The binder described here covered a broad patch of β-sheet on a nuclear transport factor 2 family protein from Acinetobacter. Leucine, valine and aromatic side chains make up much of this surface, with charged and polar residues among them and a few loop residues alongside.

Target sequence: MDQQYFLDHYIGKFNRQDPAGFEEFFAPNIKMFNGGLIFEGVEAVKEHYRQIWSVMRETLNVKEYLPVSDSRLVIELHTHFDVPESQTETPFGEIKQGQQFDFHGLILYKIDENHQFYEVHVSYFNFIKTDADGTKTNLGMPH

Starting binder, a 72-residue miniprotein: NKKFVKKLKKHLKKQYKRSKRVFKKHPSPELEAAIKKYEDLAANDKTKEDEADIDIFRTAFDIGFLADKLLQ

Structure prediction before any mutation:
């Protein structure tokens, strides 16, 4: 996988909340493993992010890019979340206006013969909630 | 990439240790099998600290996920 193409066409589209990146980069049988949850198929992943994007602003920052082989890619990722309005039920549970969340961790991508991701695995270094008063709590993971 | 590979290996080892603690509290045949697979691969690992081994990385991610699932 070409790094600049990945950054421009997968990460770039994600950061514009454009689900076309999922359509281009995901195999039809994609499985995403995140925090003990499994999302199967492109539509399930799109719905997961639609729910997040409906209540939070999510921005990906790729820190490191390691093509381990032609079929395996590992990245170090920082994801920042802003909460513009309080919500009682979200993928992160209750969230309050002015909170921020920060994911730091690793993503393993498994790549098929069509150069599409058929598995995505998330591994957490930490998941930090910052309240509006600046108080930080390490949740470990969002669920 | 050599610095990142070292960071990655360190994290995956910590995740393995965490997963063993989770298994002790929440026994699971699936998690047990994955832990054993990781231990077998790690025991035969001849890569340098700054070199990647795809099978070890893949197995370590699987262990982490299974542990996370049991804690849900």
């Amino acid at each position: 996988m070409d790094q600049q193409y990945f950054l421009d066409h997968y990460i770039g589209k994600f950061n514009r909340q454009d689900p076309a990146g999922f359509e281009e980069f995901f195999a039809p049988n994609i499985k995403m493993f995140n925090g003990g949850l499994i999302f199967e198929g492109v539509e399930a992943v799109k719905e997961h992010y639609r729910q997040i994007w409906s209540v939070m602003r999510e921005t990906l920052n790729v820190k490191e890019y390691l093509p381990v082989s032609d079929s395996r890619l590992v990245i170090e990722l920082h994801t920042h979340f802003d909460v513009p309005e309080s919500q009682t039920e979200t993928p992160f549970g209750e969230i309050k206006q002015g909170q921020q969340f920060d994911f730091h961790g690793l993503i393993l991508y498994k790549i098929d013969e069509n150069h599409q991701f058929y598995e995505v695995h998330v591994s957490y270094f930490n998941f930090i909630k910052t309240d509006a008063d600046g108080t930080k709590t390490n949740l470990g993971m969002p669920h | 990439n050599k610095k990142f590979v070292k960071k990655l290996k360190k994290h995956l080892k910590k995740q393995y240790k965490r997963s063993k603690r989770v298994f002790k509290k929440h026994p699971s045949p699936e998690l047990e099998a994955a832990i054993k697979k990781y231990e077998d691969l790690a025991a035969n690992d001849k890569t340098k600290e700054d070199e990647a081994d795809i099978d070890i990385f893949r197995t370590a991610f699987d262990i982490g996920f299974l542990a996370d699932k049991l804690l849900q």

Nothing was measured in a lab: every structure was computed, and every effect was called from the predicted interface.

The starting binder met the sheet with two helices. From its first helix, Phe4, Leu8 and His11 lay across a stretch that includes the target's Val74, Leu106 and Phe125. From its third, Ile54, Phe61 and Phe65 ran from the target's Val68, past Leu108, to Phe33. Each candidate was built on the current lead, meaning the best design so far, and compared with it.

The first candidate paired Lys7→Gln with Phe65→Trp, and predicted binding dropped. In the starting binder, Lys7 formed a salt bridge with the target's Glu76 and leaned on Phe125, while Phe65 nestled against the target's Phe33, Gly36, Leu37 and Ile38. Glutamine gives up the charge, and tryptophan may be too bulky for that site. The variant could not be placed reliably, however, and neither mutation can be blamed alone.

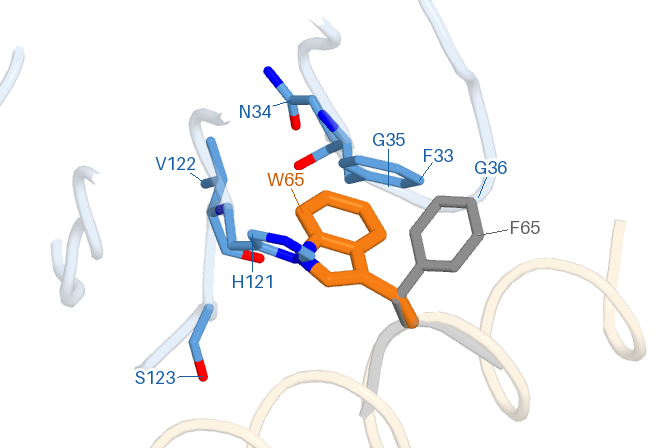
Phe65→Trp near the target's Phe33, Gly36 and His121, with the variant overlaid on the earlier pose, the old side chain in gray, the new one in orange and target residues in blue. These views use one predicted model apiece and draw its polar contacts as dashes; the description keeps to bonds found in a majority of the models.

With Asp68→Asn, modelled binding suffered. Asp68, late in the binder's third helix, had rested against the target's loop residues Gly35 and Met141. Asparagine is nearly the same shape without the charge, but the aspartate had no salt bridge to lose. No dependable pose emerged for the variant, and the old contacts do not explain the drop.

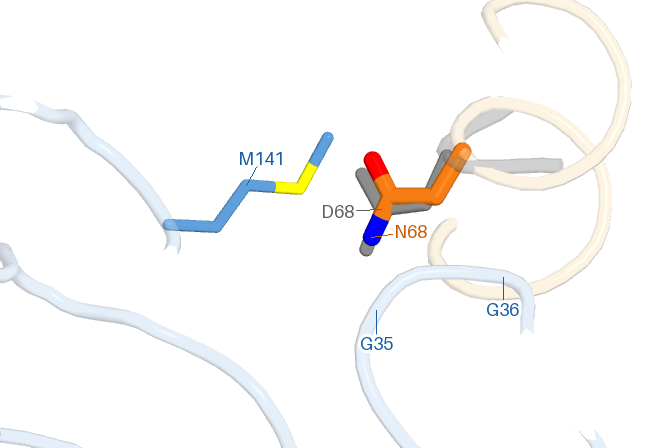
Asp68→Asn beside the target's Gly35, Gly36 and Met141.

When the binder took on Asn1→Ser, its engagement with the target was predicted to be impaired. Asn1 sat at the tip of the chain, touching the target's Leu66. A shorter serine might lose that contact, though the variant's placement was too uncertain to tell.

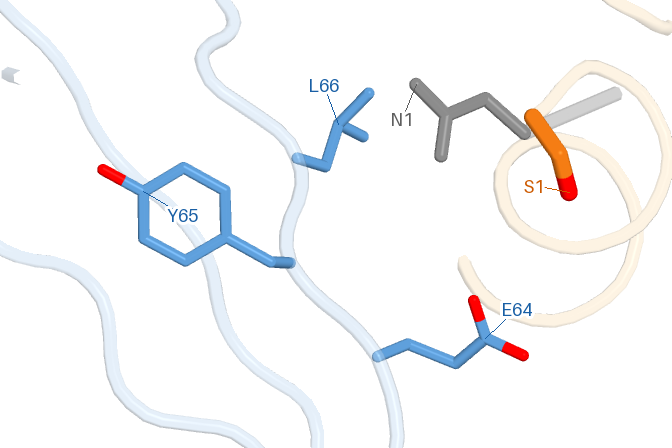
Asn1→Ser near the target's Glu64, Tyr65 and Leu66.

The Lys7→Tyr candidate was compared with the current lead, and its computed binding was judged far worse. Again there was no trustworthy pose. Tyrosine could in principle pack against the target's Phe125, but it cannot replace lysine's salt bridge to Glu76. Together with the earlier glutamine candidate, this suggested that a positive charge is useful at binder position 7. The starting design remained the lead.

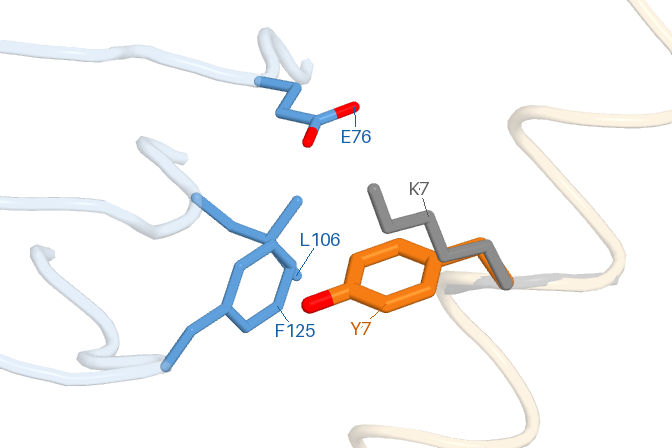
Lys7→Tyr overlaid on the earlier pose, with the target's Glu76, Leu106 and Phe125.

Next came Arg58→Asp, and predicted binding rose sharply. Arg58, in the binder's third helix, had pressed against the target's Lys110 and sat close to Arg72, crowding positive charges together. Aspartate instead packed against Arg72 and formed a salt bridge with it, while the binder's neighboring Phe57 picked up a contact with the target's Val68. Turning repulsion into attraction is the likely reason for so large a gain. This candidate became the current lead.

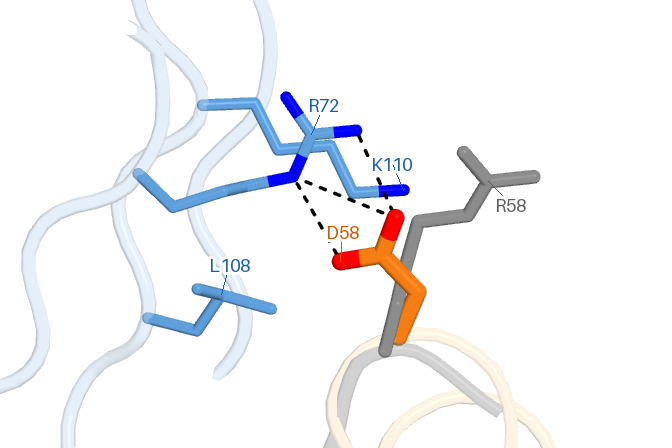
Arg58→Asp with the target's Arg72, Leu108 and Lys110.

As for Phe61→Met combined with Asp68→Glu, modelled binding suffered badly. The binder's Phe61 had lain over the target's Leu106, Leu108, His121 and Ser123. Methionine kept the others but missed Leu106, as did the binder's Leu8, and new contacts from its Phe57 to the target's Val74 and Leu108 did not compensate. Glu68 touched the same residues as the aspartate had. Losing the flat, rigid ring is therefore the more plausible cause, although the two mutations were not separated.

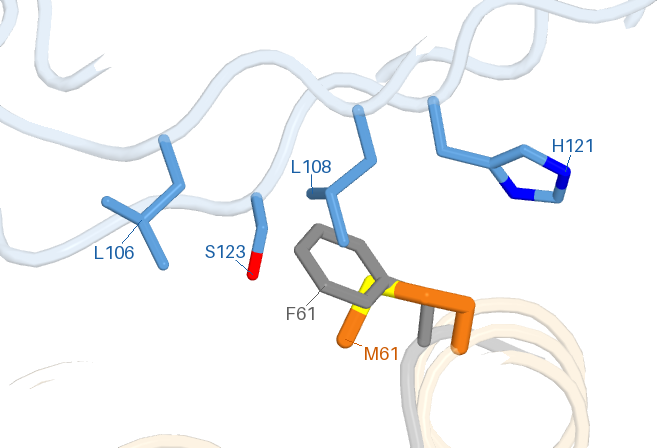
Phe61→Met over the target's Leu106, Leu108, His121 and Ser123.

Once the binder took on Asp68→His, its predicted engagement was preserved. Histidine stayed against the target's Gly35 but left Met141, and the binder's Lys69 came to rest on the target's Gly36. In this lead, then, position 68 did not seem to need a negative charge, so lost charge is a doubtful explanation for the earlier asparagine result. With no clear gain, Asp68 stayed.

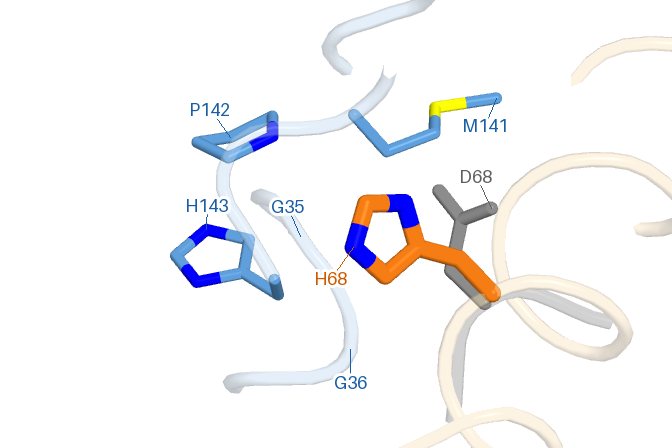
Asp68→His near the target's Gly35, Gly36, Met141 and His143.

Set against the current lead, the Phe4→Arg candidate was predicted to bind worse. Phe4, in the binder's first helix, had spread across the target's Glu64, Leu66, Val74, Glu76 and Leu106. Arginine reached only Glu64, forming a salt bridge. Other contacts shifted in both directions: the binder's Leu8 found the target's Leu66, for example, while its Lys7 slipped off the target's Phe125. The new charge pair was apparently poor payment for the hydrophobic surface the ring had covered.

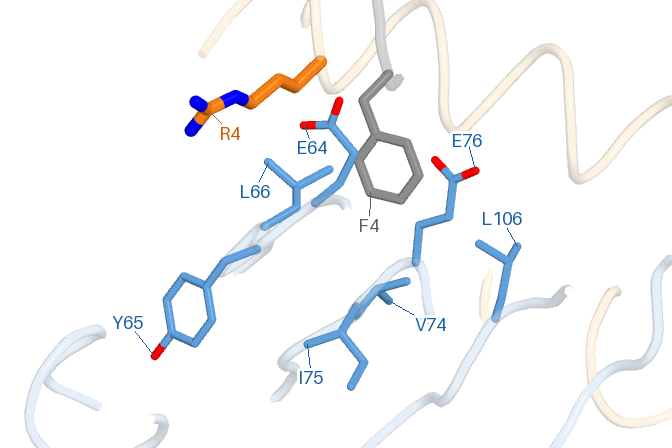
Phe4→Arg among the target's Glu64, Leu66, Val74, Glu76 and Leu106.

Gly64→Val was tried next, and binding rose in the prediction. With no side chain, Gly64 had made no consistent contact from the binder's third helix, whereas valine reached the target's Ser123. It probably filled a small gap at the interface, and replacing a flexible glycine may also have steadied the helix. Val64 joined Asp58 in the current lead.

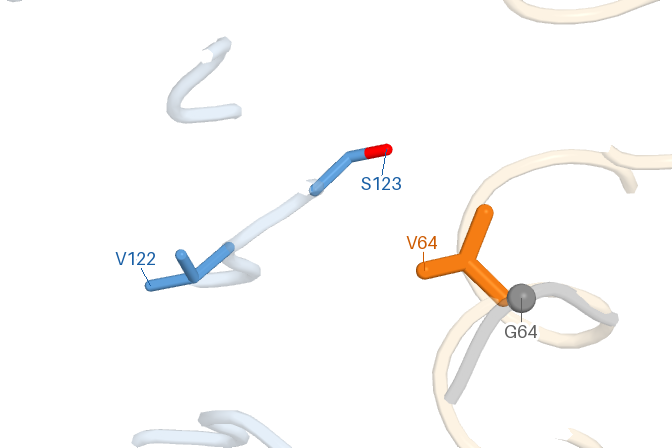
Gly64→Val beside the target's Val122 and Ser123.

With Ala52→Ile and Phe57→Leu together, modelled binding improved. Binder position 52, in the loop before the third helix, touched the target's Val68 both before and after. Phe57 had also touched only Val68, but leucine extended to the target's Arg72, Val74 and Leu108. Meanwhile the binder's Leu8 and Phe61 both lost contact with the target's Leu106. The branched leucine may fit this part of the sheet better than a ring, and isoleucine offers more hydrophobic surface than alanine, but the credit belongs to the pair. Both were carried forward.

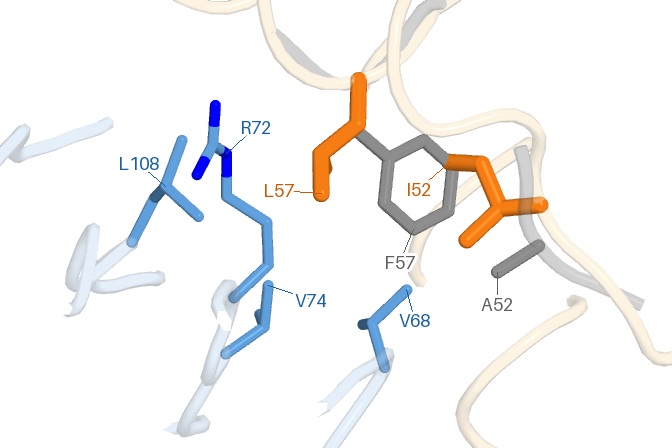
Phe57→Leu and Ala52→Ile with the target's Val68, Arg72, Val74 and Leu108.

When the binder took on Phe61→Arg and Phe65→Tyr, its expected engagement was severely impaired. Arg61 still lay against the target's Leu108 and His121, and it made hydrogen bonds to Ser123 and the backbone of Val122. Tyr65 kept most of phenylalanine's contacts but lost the target's Leu37. The binder's Val64 and Asp68 also came away from the target's Ser123 and Met141, respectively. Burying a charge beside a leucine may cost more than hydrogen bonds repay, though the tyrosine could have contributed too.

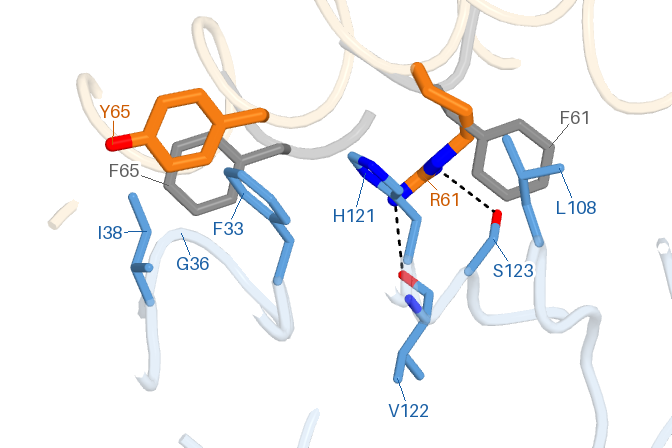
Phe61→Arg and Phe65→Tyr with the target's Phe33, Ile38, Leu108, His121, Val122 and Ser123.

A candidate carrying Phe4→Ile and Asp58→Met was weighed against the current lead, and its computed binding was judged worse. Ile4 held on to the target's Glu64 and Leu66 but fell short of Val74, Glu76 and Leu106. Asp58 by now formed salt bridges with the target's Arg72 and Lys110, whereas methionine merely leaned on Lys110, and the binder's Leu57 lost Arg72 as well. Either the reduced packing or the missing charge could account for the result.

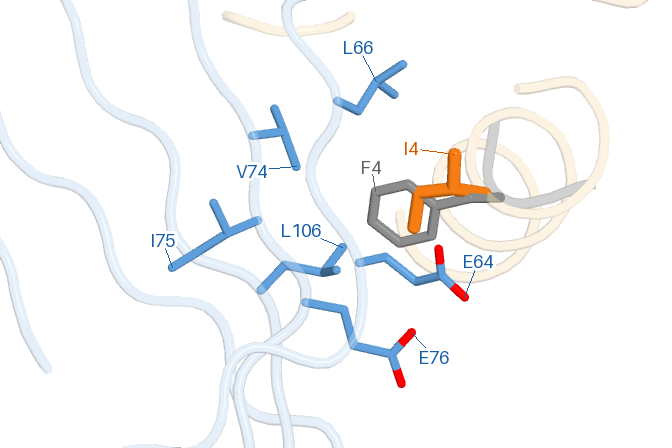
Phe4→Ile with the target's Glu64, Leu66, Val74, Glu76 and Leu106.

Then came Leu8→Ile, and predicted binding held steady. In the binder's first helix, isoleucine kept leucine's contact with the target's Val74 and added Leu106. Further contacts appeared elsewhere, including one between the binder's Phe4 and the target's Ile75. These similar hydrophobic side chains seemed to serve equally well, a reminder that extra contacts need not mean a better design. The lead kept Leu8.

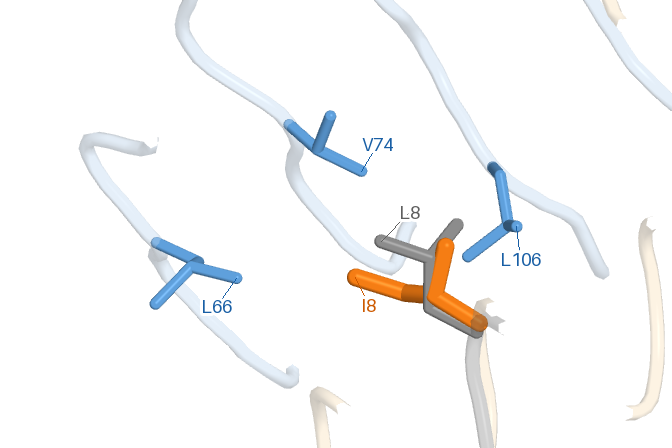
Leu8→Ile near the target's Leu66, Val74 and Leu106.

In the case of Arg18→Met plus Asp62→Ser, modelled binding was essentially unaffected. The binder's Arg18 had only grazed the target's Met141, and its Asp62 had only brushed the target's His121. Neither replacement made a lasting contact. Both positions probably had little to lose at the interface, and neither mutation was kept.

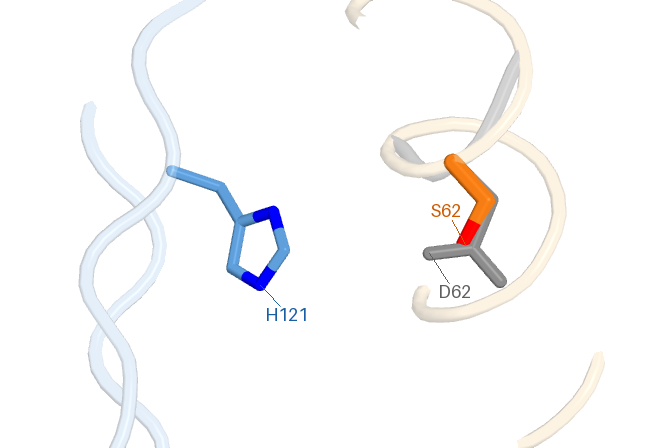
Asp62→Ser beside the target's His121.

When the current lead took on Asn1→Ser, its engagement was predicted to be preserved. Asparagine had rested on the target's Leu66, while serine just skimmed Glu64 and Leu66. The same mutation had set back the starting design, so its effect depended on the rest of the binder. Perhaps an interface improved elsewhere could spare a contact at its edge. Asn1 stayed in place.

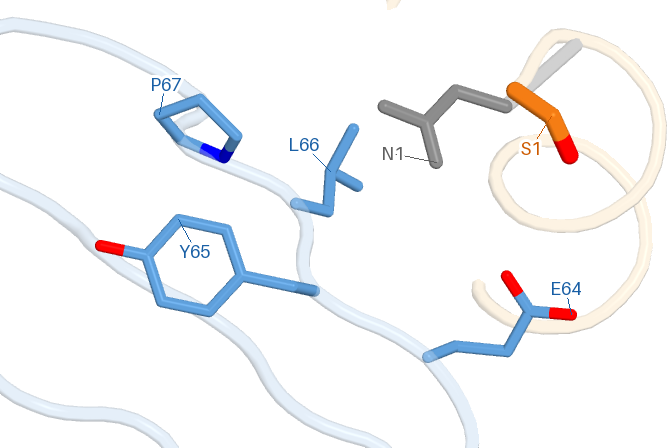
Asn1→Ser with the target's Glu64, Leu66 and Pro67.

The candidate with Lys7→Arg and Leu57→Val was compared with the current lead, and its predicted binding was judged about equivalent. Arg7 left the target's Phe125 but kept the salt bridge to Glu76 and added another to Glu64. The shorter Val57 retained only the target's Leu108. Nearby, the binder's Ile54 traded the target's Arg72 for Ser69, and its Phe61 regained the target's Leu106. Gains and losses may have cancelled, or each mutation may have been neutral. The lead was unchanged.

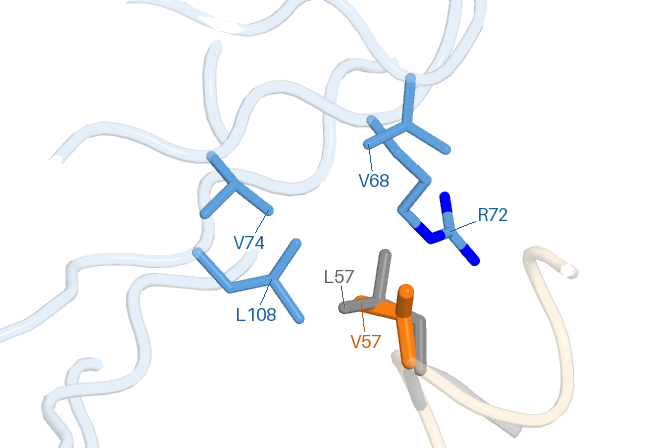
Leu57→Val among the target's Val68, Arg72, Val74 and Leu108.

The best design overall carried Ala52→Ile, Phe57→Leu, Arg58→Asp and Gly64→Val. It was predicted to bind far better than the start, with a confidently modelled interface.

Final sequence: NKKFVKKLKKHLKKQYKRSKRVFKKHPSPELEAAIKKYEDLAANDKTKEDEIDIDILDTAFDIVFLADKLLQ

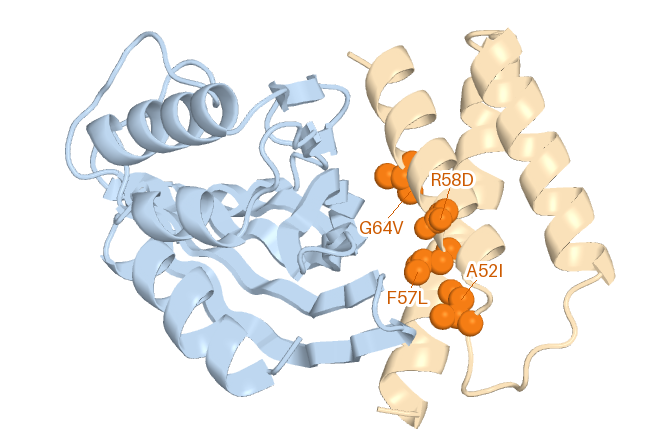
The whole final complex, with the target in pale blue, the binder in pale orange and the side chains that differ from the start as orange spheres.

For this target, the predictions favored hydrophobic coverage of the sheet with complementary charges around it. The clearest preference was for aspartate at binder position 58, facing the target's Arg72 and Lys110. At binder position 7, opposite the target's Glu76, they favored a positive side chain. Phenylalanines at binder positions 4, 61 and 65 supplied broad packing, although 61 and 65 were only ever changed alongside another residue. Valine at 64 helped against the target's Ser123, as did the pairing of isoleucine at 52 and leucine at 57 around the target's Val68. Binder position 8 accepted leucine or isoleucine, 18 and 62 tolerated a joint change, and 1 and 68 gave mixed results.

The predictions argued against a positive charge beside the target's Arg72 and Lys110, against giving up the salt bridge to its Glu76, and against exchanging the binder's interface phenylalanines at 4, 61 and 65 for smaller, bulkier or more polar side chains, even when the exchange brought a new salt bridge or hydrogen bond.